Target, a GNAT family acetyltransferase from Eubacteriales: MIERTDIFNINFYKKERFHGSYKGMHYRIEKYEPEEGDTVLRVTVWPGPYNFDTTPDEQKNCASYPFTEDGLTQVCDHLNEFYAAHFCN

Starting nanobody, numbered sequentially along the chain: QVQLVESGGGLVQAGGSLRLSCAASRSDLRVAVMGWYRQAPGKQRELVADILRTGFTNYADSVKGRFTIARDNAKNTAYLQMNSLKPEDTAVYYCNAAIRTRGYERLWGQGTQVTVSS

Computed backbone of the complex, before any changes:
Amino acid sequence: MIERTDIFNINFYKKERFHGSYKGMHYRIEKYEPEEGDTVLRVTVWPGPYNFDTTPDEQKNCASYPFTEDGLTQVCDHLNEFYAAHFCN
Amino acid sequence: QVQLVESGGGLVQAGGSLRLSCAASRSDLRVAVMGWYRQAPGKQRELVADILRTGFTNYADSVKGRFTIARDNAKNTAYLQMNSLKPEDTAVYYCNAAIRTRGYERLWGQGTQVTVSS
């Protein structure tokens, strides 16, 4: 299971992005500033073995959550729930 | 013990609509994922749609734009609104859920027949 502490705090994402993996599920967490609307956390998930740039876009699944500590808890939940739905079997 | 209680389904003419519901028998559970799979005669069971507790949805290409999945986390209930139904949507629809325990447990509903007549 991915732990909330594995993905850092909101201050990290003001300047950085994070790439991790869990049992074949790769993911990236980043700040995203859309043309319209508020800044969000964007989480992208894809199957291995390739990195984000090499992986075709049709294999990538993206979601957005509030750019807050609560939003990071939702990102952590998203990653574990997505794993349960699509990778845990 | 936890069960999935399904409702909805039945016979409808092409172009019509149906709404499926699926409720976990206990509302105090953490249900990570709820969704539907379907199986037509002679075909493999396929994912139709699912929805994470966080609200993230996923749809099979064949139903995008016609079906909408939603959930009520307080009631651990999911809904599948099926619009613009086609004869090829005819199948048994199975509710599925992943329940958070120490890990995850998968539960299946009994299945609901959906028949779309031409």
């Amino acid at each position: 299971m991915i732990e909330r502490t594995d993905i850092f705090n909101i201050n990290f994402y003001k300047k950085e992005r994070f790439h991790g993996s869990y049992k074949g599920m790769h993911y990236r967490i980043e700040k995203y500033e859309p043309e319209e609307g508020d800044t969000v956390l964007r989480v992208t998930v894809w199957p291995g073995p390739y990195n984000f740039d090499t992986t075709p876009d049709e294999q990538k699944n993206c979601a957005s959550y509030p750019f807050t500590e609560d939003g990071l808890t939702q990102v952590c939940d998203h990653l574990n729930e997505f794993y349960a739905a699509h990778f845990c079997n | 013990q936890v069960q999935l209680v399904e409702s909805g389904g039945g016979l409808v003419q092409a172009g019509g609509s149906l709404r499926l519901s699926c409720a976990a028998s206990r509302s105090d559970l953490r249900v990570a994922v709820m969704g539907w799979y379907r199986q037509a005669p002679g075909k493999q069971r396929e994912l139709v749609a699912d929805i994470l507790r966080t609200g993230f949805t996923n749809y099979a290409d064949s139903v995008k734009g016609r079906f909408t999945i939603a959930r009520d986390n307080a009631k651990n209930t999911a809904y599948l609104q099926m619009n613009s139904l086609k004869p090829e949507d005819t199948a048994v629809y199975y509710c599925n859920a992943a329940i958070r325990t120490r890990g995850y447990e998968r539960l299946w509903g009994q299945g609901t027949q959906v028949t779309v007549s031409s």

All structures and binding effects described here were predicted by computation, not measured.

## Round 1: L52V/T54S

The binder bearing L52V/T54S was predicted to stick far worse than the starting design. In the binder's CDR2, L52 had rested against the target's helix at H78, E81 and F82. T54 had hydrogen-bonded to target Y65 and, through backbone, to E81, while touching D77 and H78. Both substitutions shortened side chains, perhaps loosening this fit, but the variant could not be placed reliably and their effects could not be separated.

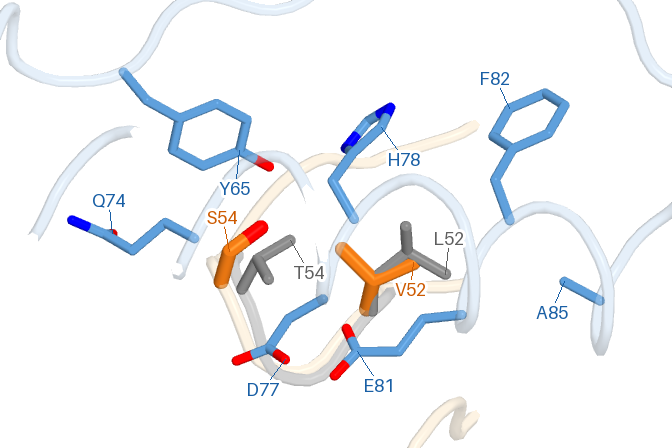
L52V/T54S laid onto the starting pose near target Y65, H78, E81 and F82, with old side chains gray, new ones orange and target residues blue. These views use one predicted model apiece and draw its polar contacts as dashes; only those that persist from model to model count as bonds in the text.

## Round 2: R53S

Following R53S, modelled binding was far tighter, and the variant became the current lead. The CDR2 arginine had formed salt bridges with target D77 and E81. Serine gave these up, kept the backbone hydrogen bond to E81 and added one from its side chain. Binder V33 and D50 gained hydrogen bonds to target E81 and H86, while L52 lost touch with F82, and T54 shifted from D77 and E81 toward Q74. A small polar residue probably let the loop settle better against the helix.

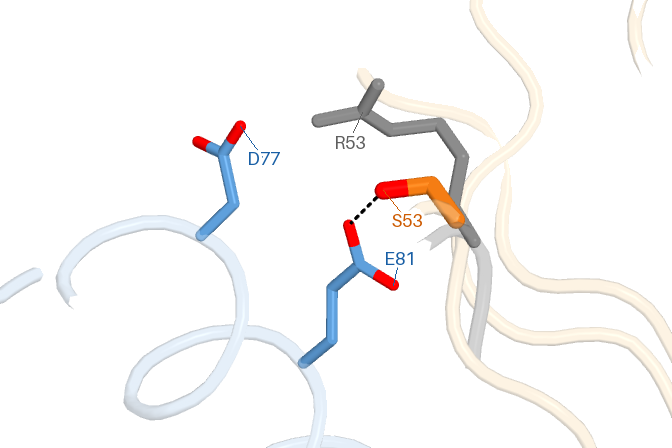
R53S beside target D77 and E81.

## Round 3: R30K/A98I

The predicted grip of the R30K/A98I variant tightened, making it the current lead. In CDR3, isoleucine reached target A84 and A85, where alanine had made no lasting contact. Position 30 in CDR1 had no stable partner either before or after. Binder F56 and N58 also picked up target C62 and N61, and V33 exchanged its hydrogen bond to E81 for packing. Covering two alanines with a larger hydrophobic group was a plausible benefit, although neither substitution was tested alone.

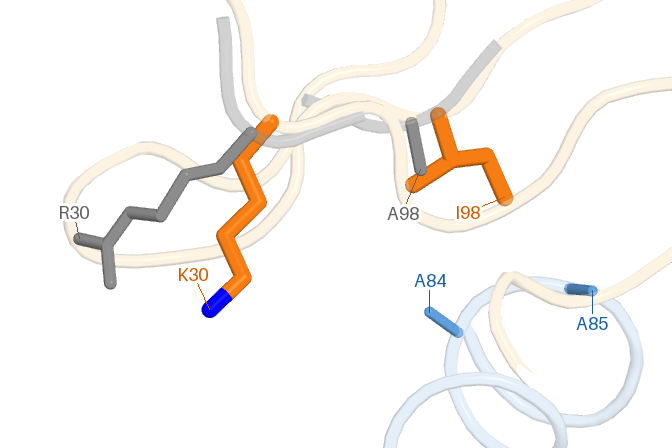
R30K/A98I, with target A84 and A85.

## Round 4: A32R/S53K

With A32R/S53K, the binder was expected to stick far worse than the current lead. Arginine at CDR1 position 32 kept alanine's contact with target E81 and added salt bridges to D77 and E81. Lysine at 53 retained the backbone bond to E81 but lost serine's side-chain bond. The new charge pairs did not rescue the combination, possibly because long side chains crowded this part of the helix.

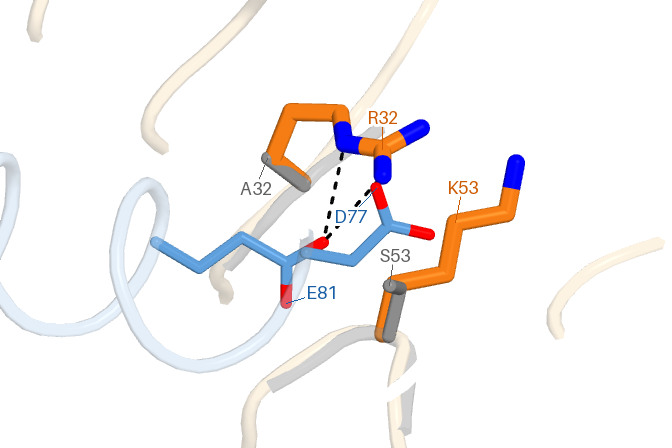
A32R/S53K beside target D77 and E81.

## Round 5: F56I/R106K

Following F56I/R106K, predicted binding was far weaker. The CDR2 phenylalanine had spanned the target's strand (N61, C62, A63) and helix (H78, F82), whereas isoleucine reached only A63 and H78. In CDR3, R106 had hydrogen-bonded to the backbone of target A84 and A85, but lysine merely grazed A84. Losing either the broad ring or arginine's several hydrogen-bond donors could have been costly.

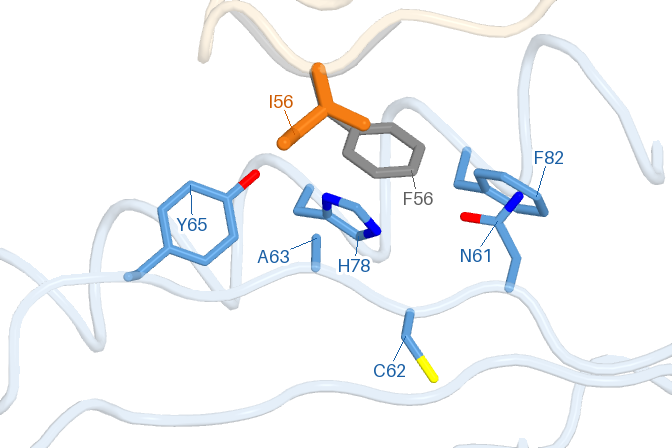
F56I among target N61, C62, A63, H78 and F82.

## Round 6: N58S/Y104H

The modelled grip of the N58S/Y104H variant neither tightened nor loosened appreciably, so the current lead stayed. Binder N58 had hydrogen-bonded to target N61 and leaned on H86, while serine only brushed F82 and H86. In CDR3, histidine kept Y104's contact with target A84 but not those with M1 and N80. These lost contacts apparently contributed little.

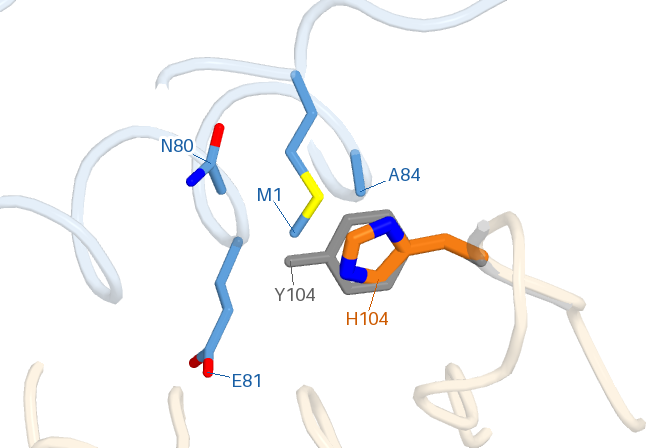
Y104H near target M1, N80 and A84.

## Round 7: A32L

The binder bearing A32L was predicted to stick about as well as the current lead, and was not carried forward. Leucine lay against target E81, as alanine had, without finding another partner. Binder N58 lost its contacts with N61 and H86, and Y104 moved off M1. Position 32 appeared to have room for a larger uncharged side chain.

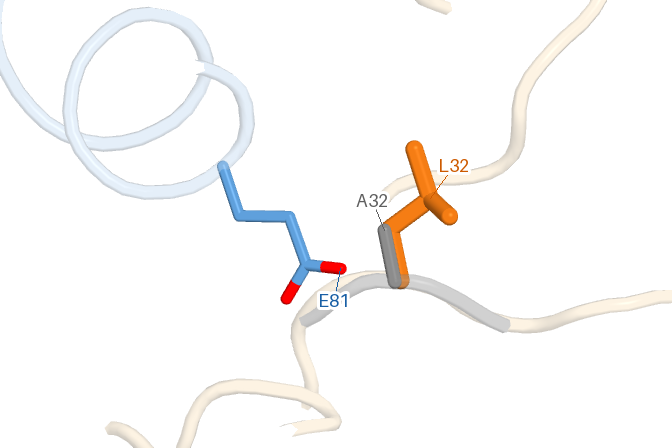
A32L against target E81.

## Round 8: D50E/R100K

Following D50E/R100K, computed binding was about as tight as that of the current lead, which was kept. The longer acid at binder position 50 preserved the hydrogen bond to target H86 and also lay against that residue. Lysine at 100 in CDR3 scarcely reached target M1, on which arginine had rested. Binder V33, F56 and N58 also lost contacts. The changes may have been individually minor or may have offset each other.

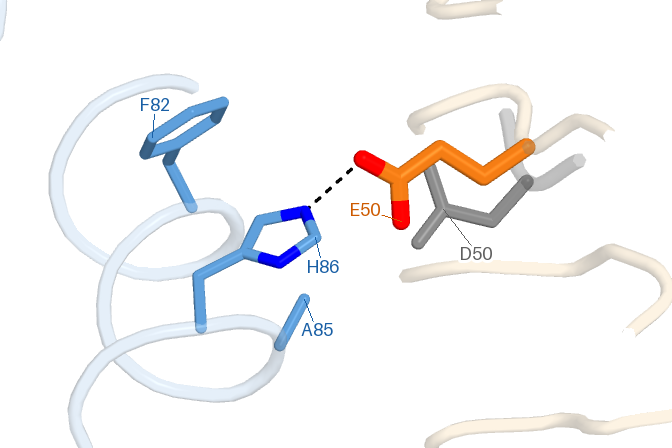
D50E near target F82, A85 and H86.

## Round 9: R100Y

The predicted grip of the R100Y variant was essentially unchanged, and the current lead stayed. Tyrosine took over arginine's contact with target M1, while binder F56 lost touch with C62. Either an aromatic ring or arginine's hydrocarbon stem can lie against methionine, so the positive charge seemed dispensable.

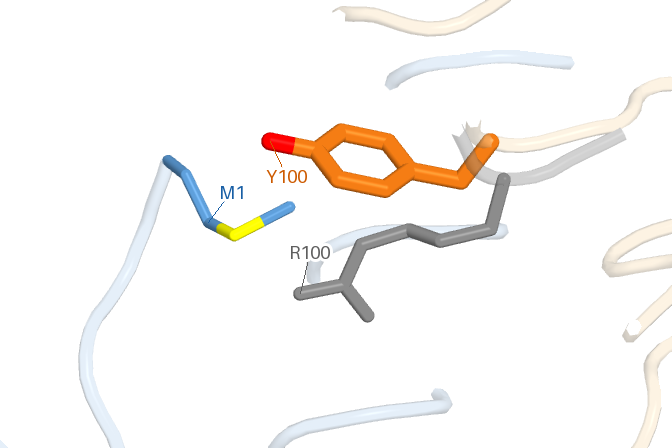
R100Y against target M1.

## Round 10: S53Y

The binder bearing S53Y was expected to stick far worse than the current lead. Tyrosine kept only the backbone hydrogen bond to target E81. Binder L52 returned to F82, and T54 left Q74 for D77 and E81, much as in the starting design. Arginine, lysine and tyrosine had now all appeared at 53 in poorer predicted binders, suggesting that serine's small size, its hydroxyl bond to E81, or both mattered.

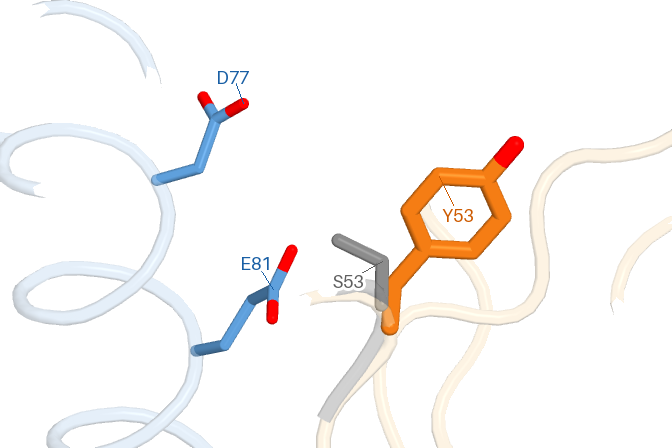
S53Y beside target D77 and E81.

## Round 11: L52K

Following L52K, modelled binding was far weaker. The binder's leucine had sat against target H78 and E81, and no dependable binding arrangement emerged with lysine. Despite the nearby glutamate, this position may have been too enclosed for a charged group, which is costly to strip of water.

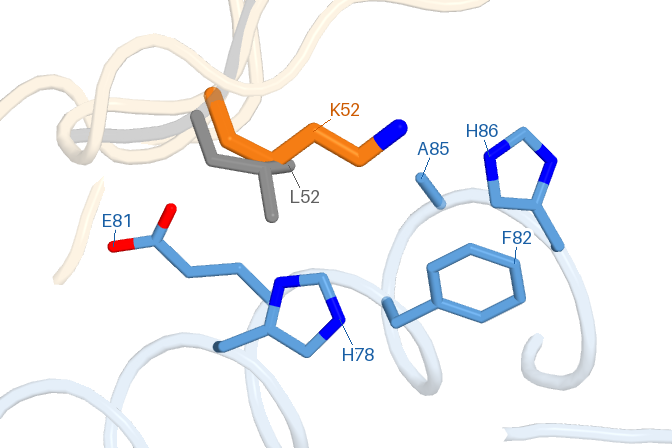
L52K, with target H78, E81 and F82.

## Round 12: A32D/L52Y

The computed grip of the A32D/L52Y variant loosened greatly. Aspartate at binder position 32 placed a negative charge close to target E81. Tyrosine at 52 kept leucine's contacts and added F82, but binder D50 lost its hydrogen bond to H86, V33 left A85 and F56 left F82. Charge repulsion, displacement of neighbors by the larger ring, or both could have been responsible.

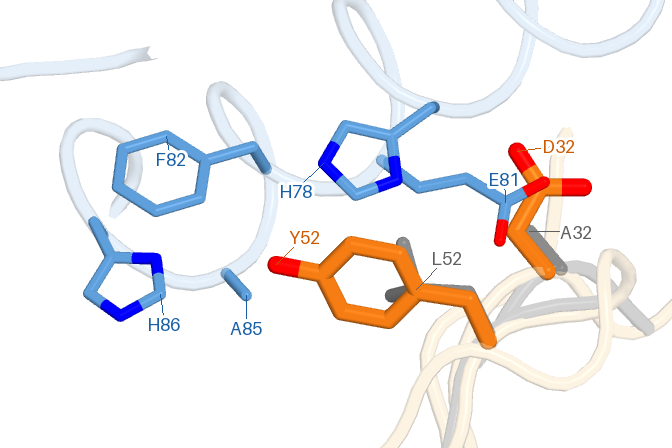
A32D/L52Y near target H78, E81, F82 and H86.

## Round 13: V33T/F56Y

With V33T/F56Y, the binder was predicted to stick worse than the current lead. Valine in CDR1 had nestled against target E81 and A85, which the more polar threonine hardly reached. Tyrosine at 56 held A63, H78 and F82 but lost N61 and C62, and binder N58 left H86. Each substitution put a hydroxyl on a nonpolar contact surface without gaining a hydrogen bond to the target, a possible reason for the decline.

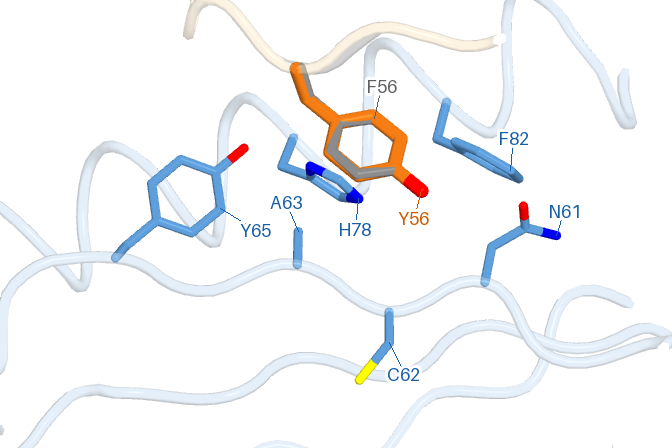
F56Y among target N61, C62, A63, H78 and F82.

## Round 14: T54Y

Following T54Y, predicted binding was weaker. The binder's threonine had hydrogen-bonded to target Y65 and touched Q74 and H78. Tyrosine still lay against Y65 and Q74, but bonded to D77 instead and lost H78. Threonine's compact shape and short reach to Y65 probably suited this junction of strand and helix better.

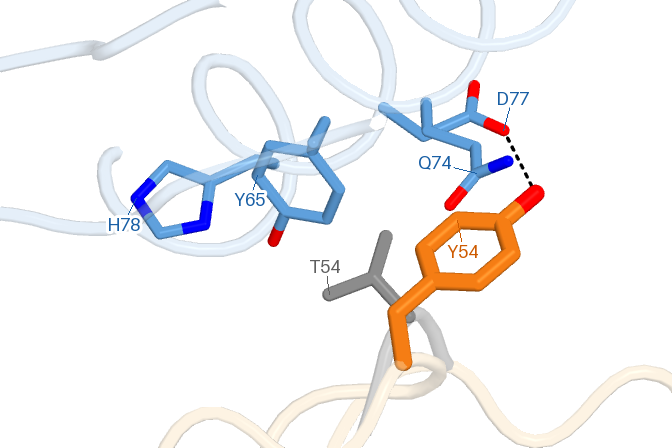
T54Y among target Y65, Q74, D77 and H78.

## Round 15: A32L/R100Y

The modelled grip of the A32L/R100Y variant tightened, and it became the current lead. Binder L32 lay against target E81 and Y100 against M1, the same partners as before. Binder Y104 exchanged N80 for Y83, while F56 lost C62 and N58 lost its bond to N61. Each substitution alone had been about neutral, so the gain seemed to need both. The contacts did not clearly explain why.

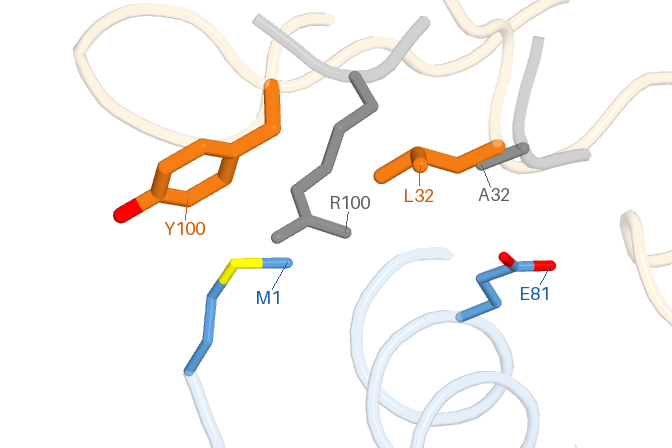
A32L/R100Y against target E81 and M1.

## Round 16: L52H

The binder bearing L52H was predicted to stick far worse than the current lead. Histidine touched target E81 and F82 but lost leucine's contact with H78, and binder D50 no longer hydrogen-bonded to H86, as had also happened in the L52Y-containing variant. Together with the valine and lysine variants, this suggested that the site needed leucine's size and shape as well as its nonpolar character.

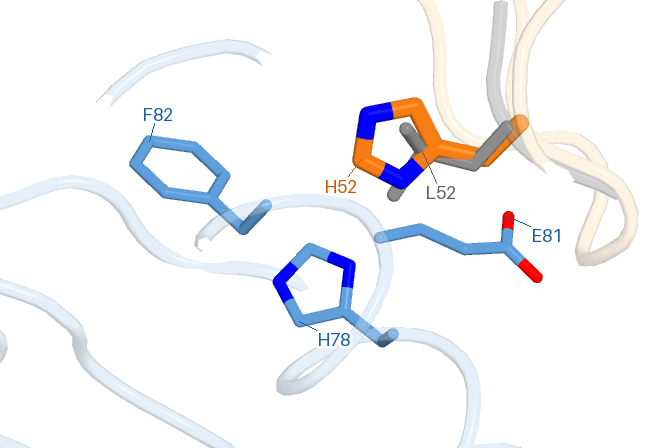
L52H beside target H78, E81 and F82.

## Final design and target preferences

The best design overall came from round 15. It carried R30K/A32L/R53S/A98I/R100Y and was predicted to bind far better than the starting nanobody.

Final sequence: QVQLVESGGGLVQAGGSLRLSCAASRSDLKVLVMGWYRQAPGKQRELVADILSTGFTNYADSVKGRFTIARDNAKNTAYLQMNSLKPEDTAVYYCNAIIYTRGYERLWGQGTQVTVSS

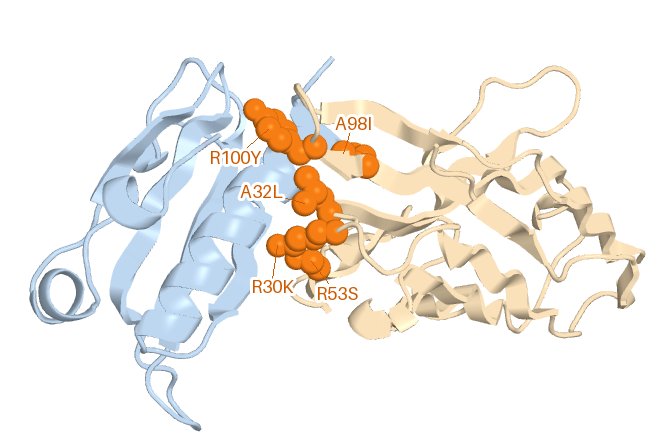
The final complex, with the target pale blue, the binder pale orange and side chains that differ from the start as orange spheres.

The predictions favored a close, largely uncharged fit along the target's helix from Q74 to H86, with CDR2 also reaching the neighboring strands. The clearest preferences in the binder were leucine at 52 against target H78 and E81, a small hydrogen-bonding serine at 53 against E81, and threonine at 54 bonded to Y65.

Support for other binder positions came from paired substitutions and was less certain. It favored phenylalanine at 56 between target A63, H78 and F82, nonpolar V33 and I98 over A85, and arginine at 106 bonded to the helix backbone. Leucine at 32 and tyrosine at 100 helped only together. Either acid at 50 kept the bond to H86, and 58 and 104 tolerated the pair of changes tried.

The predictions argued against replacing L52, putting bulky residues at 53 or 54, and probably placing either charge at 32. Although K30 paired with target D77 in the final model, salt bridges to D77 and E81 were a poor guide to predicted affinity, since the largest gain came from a substitution that removed them.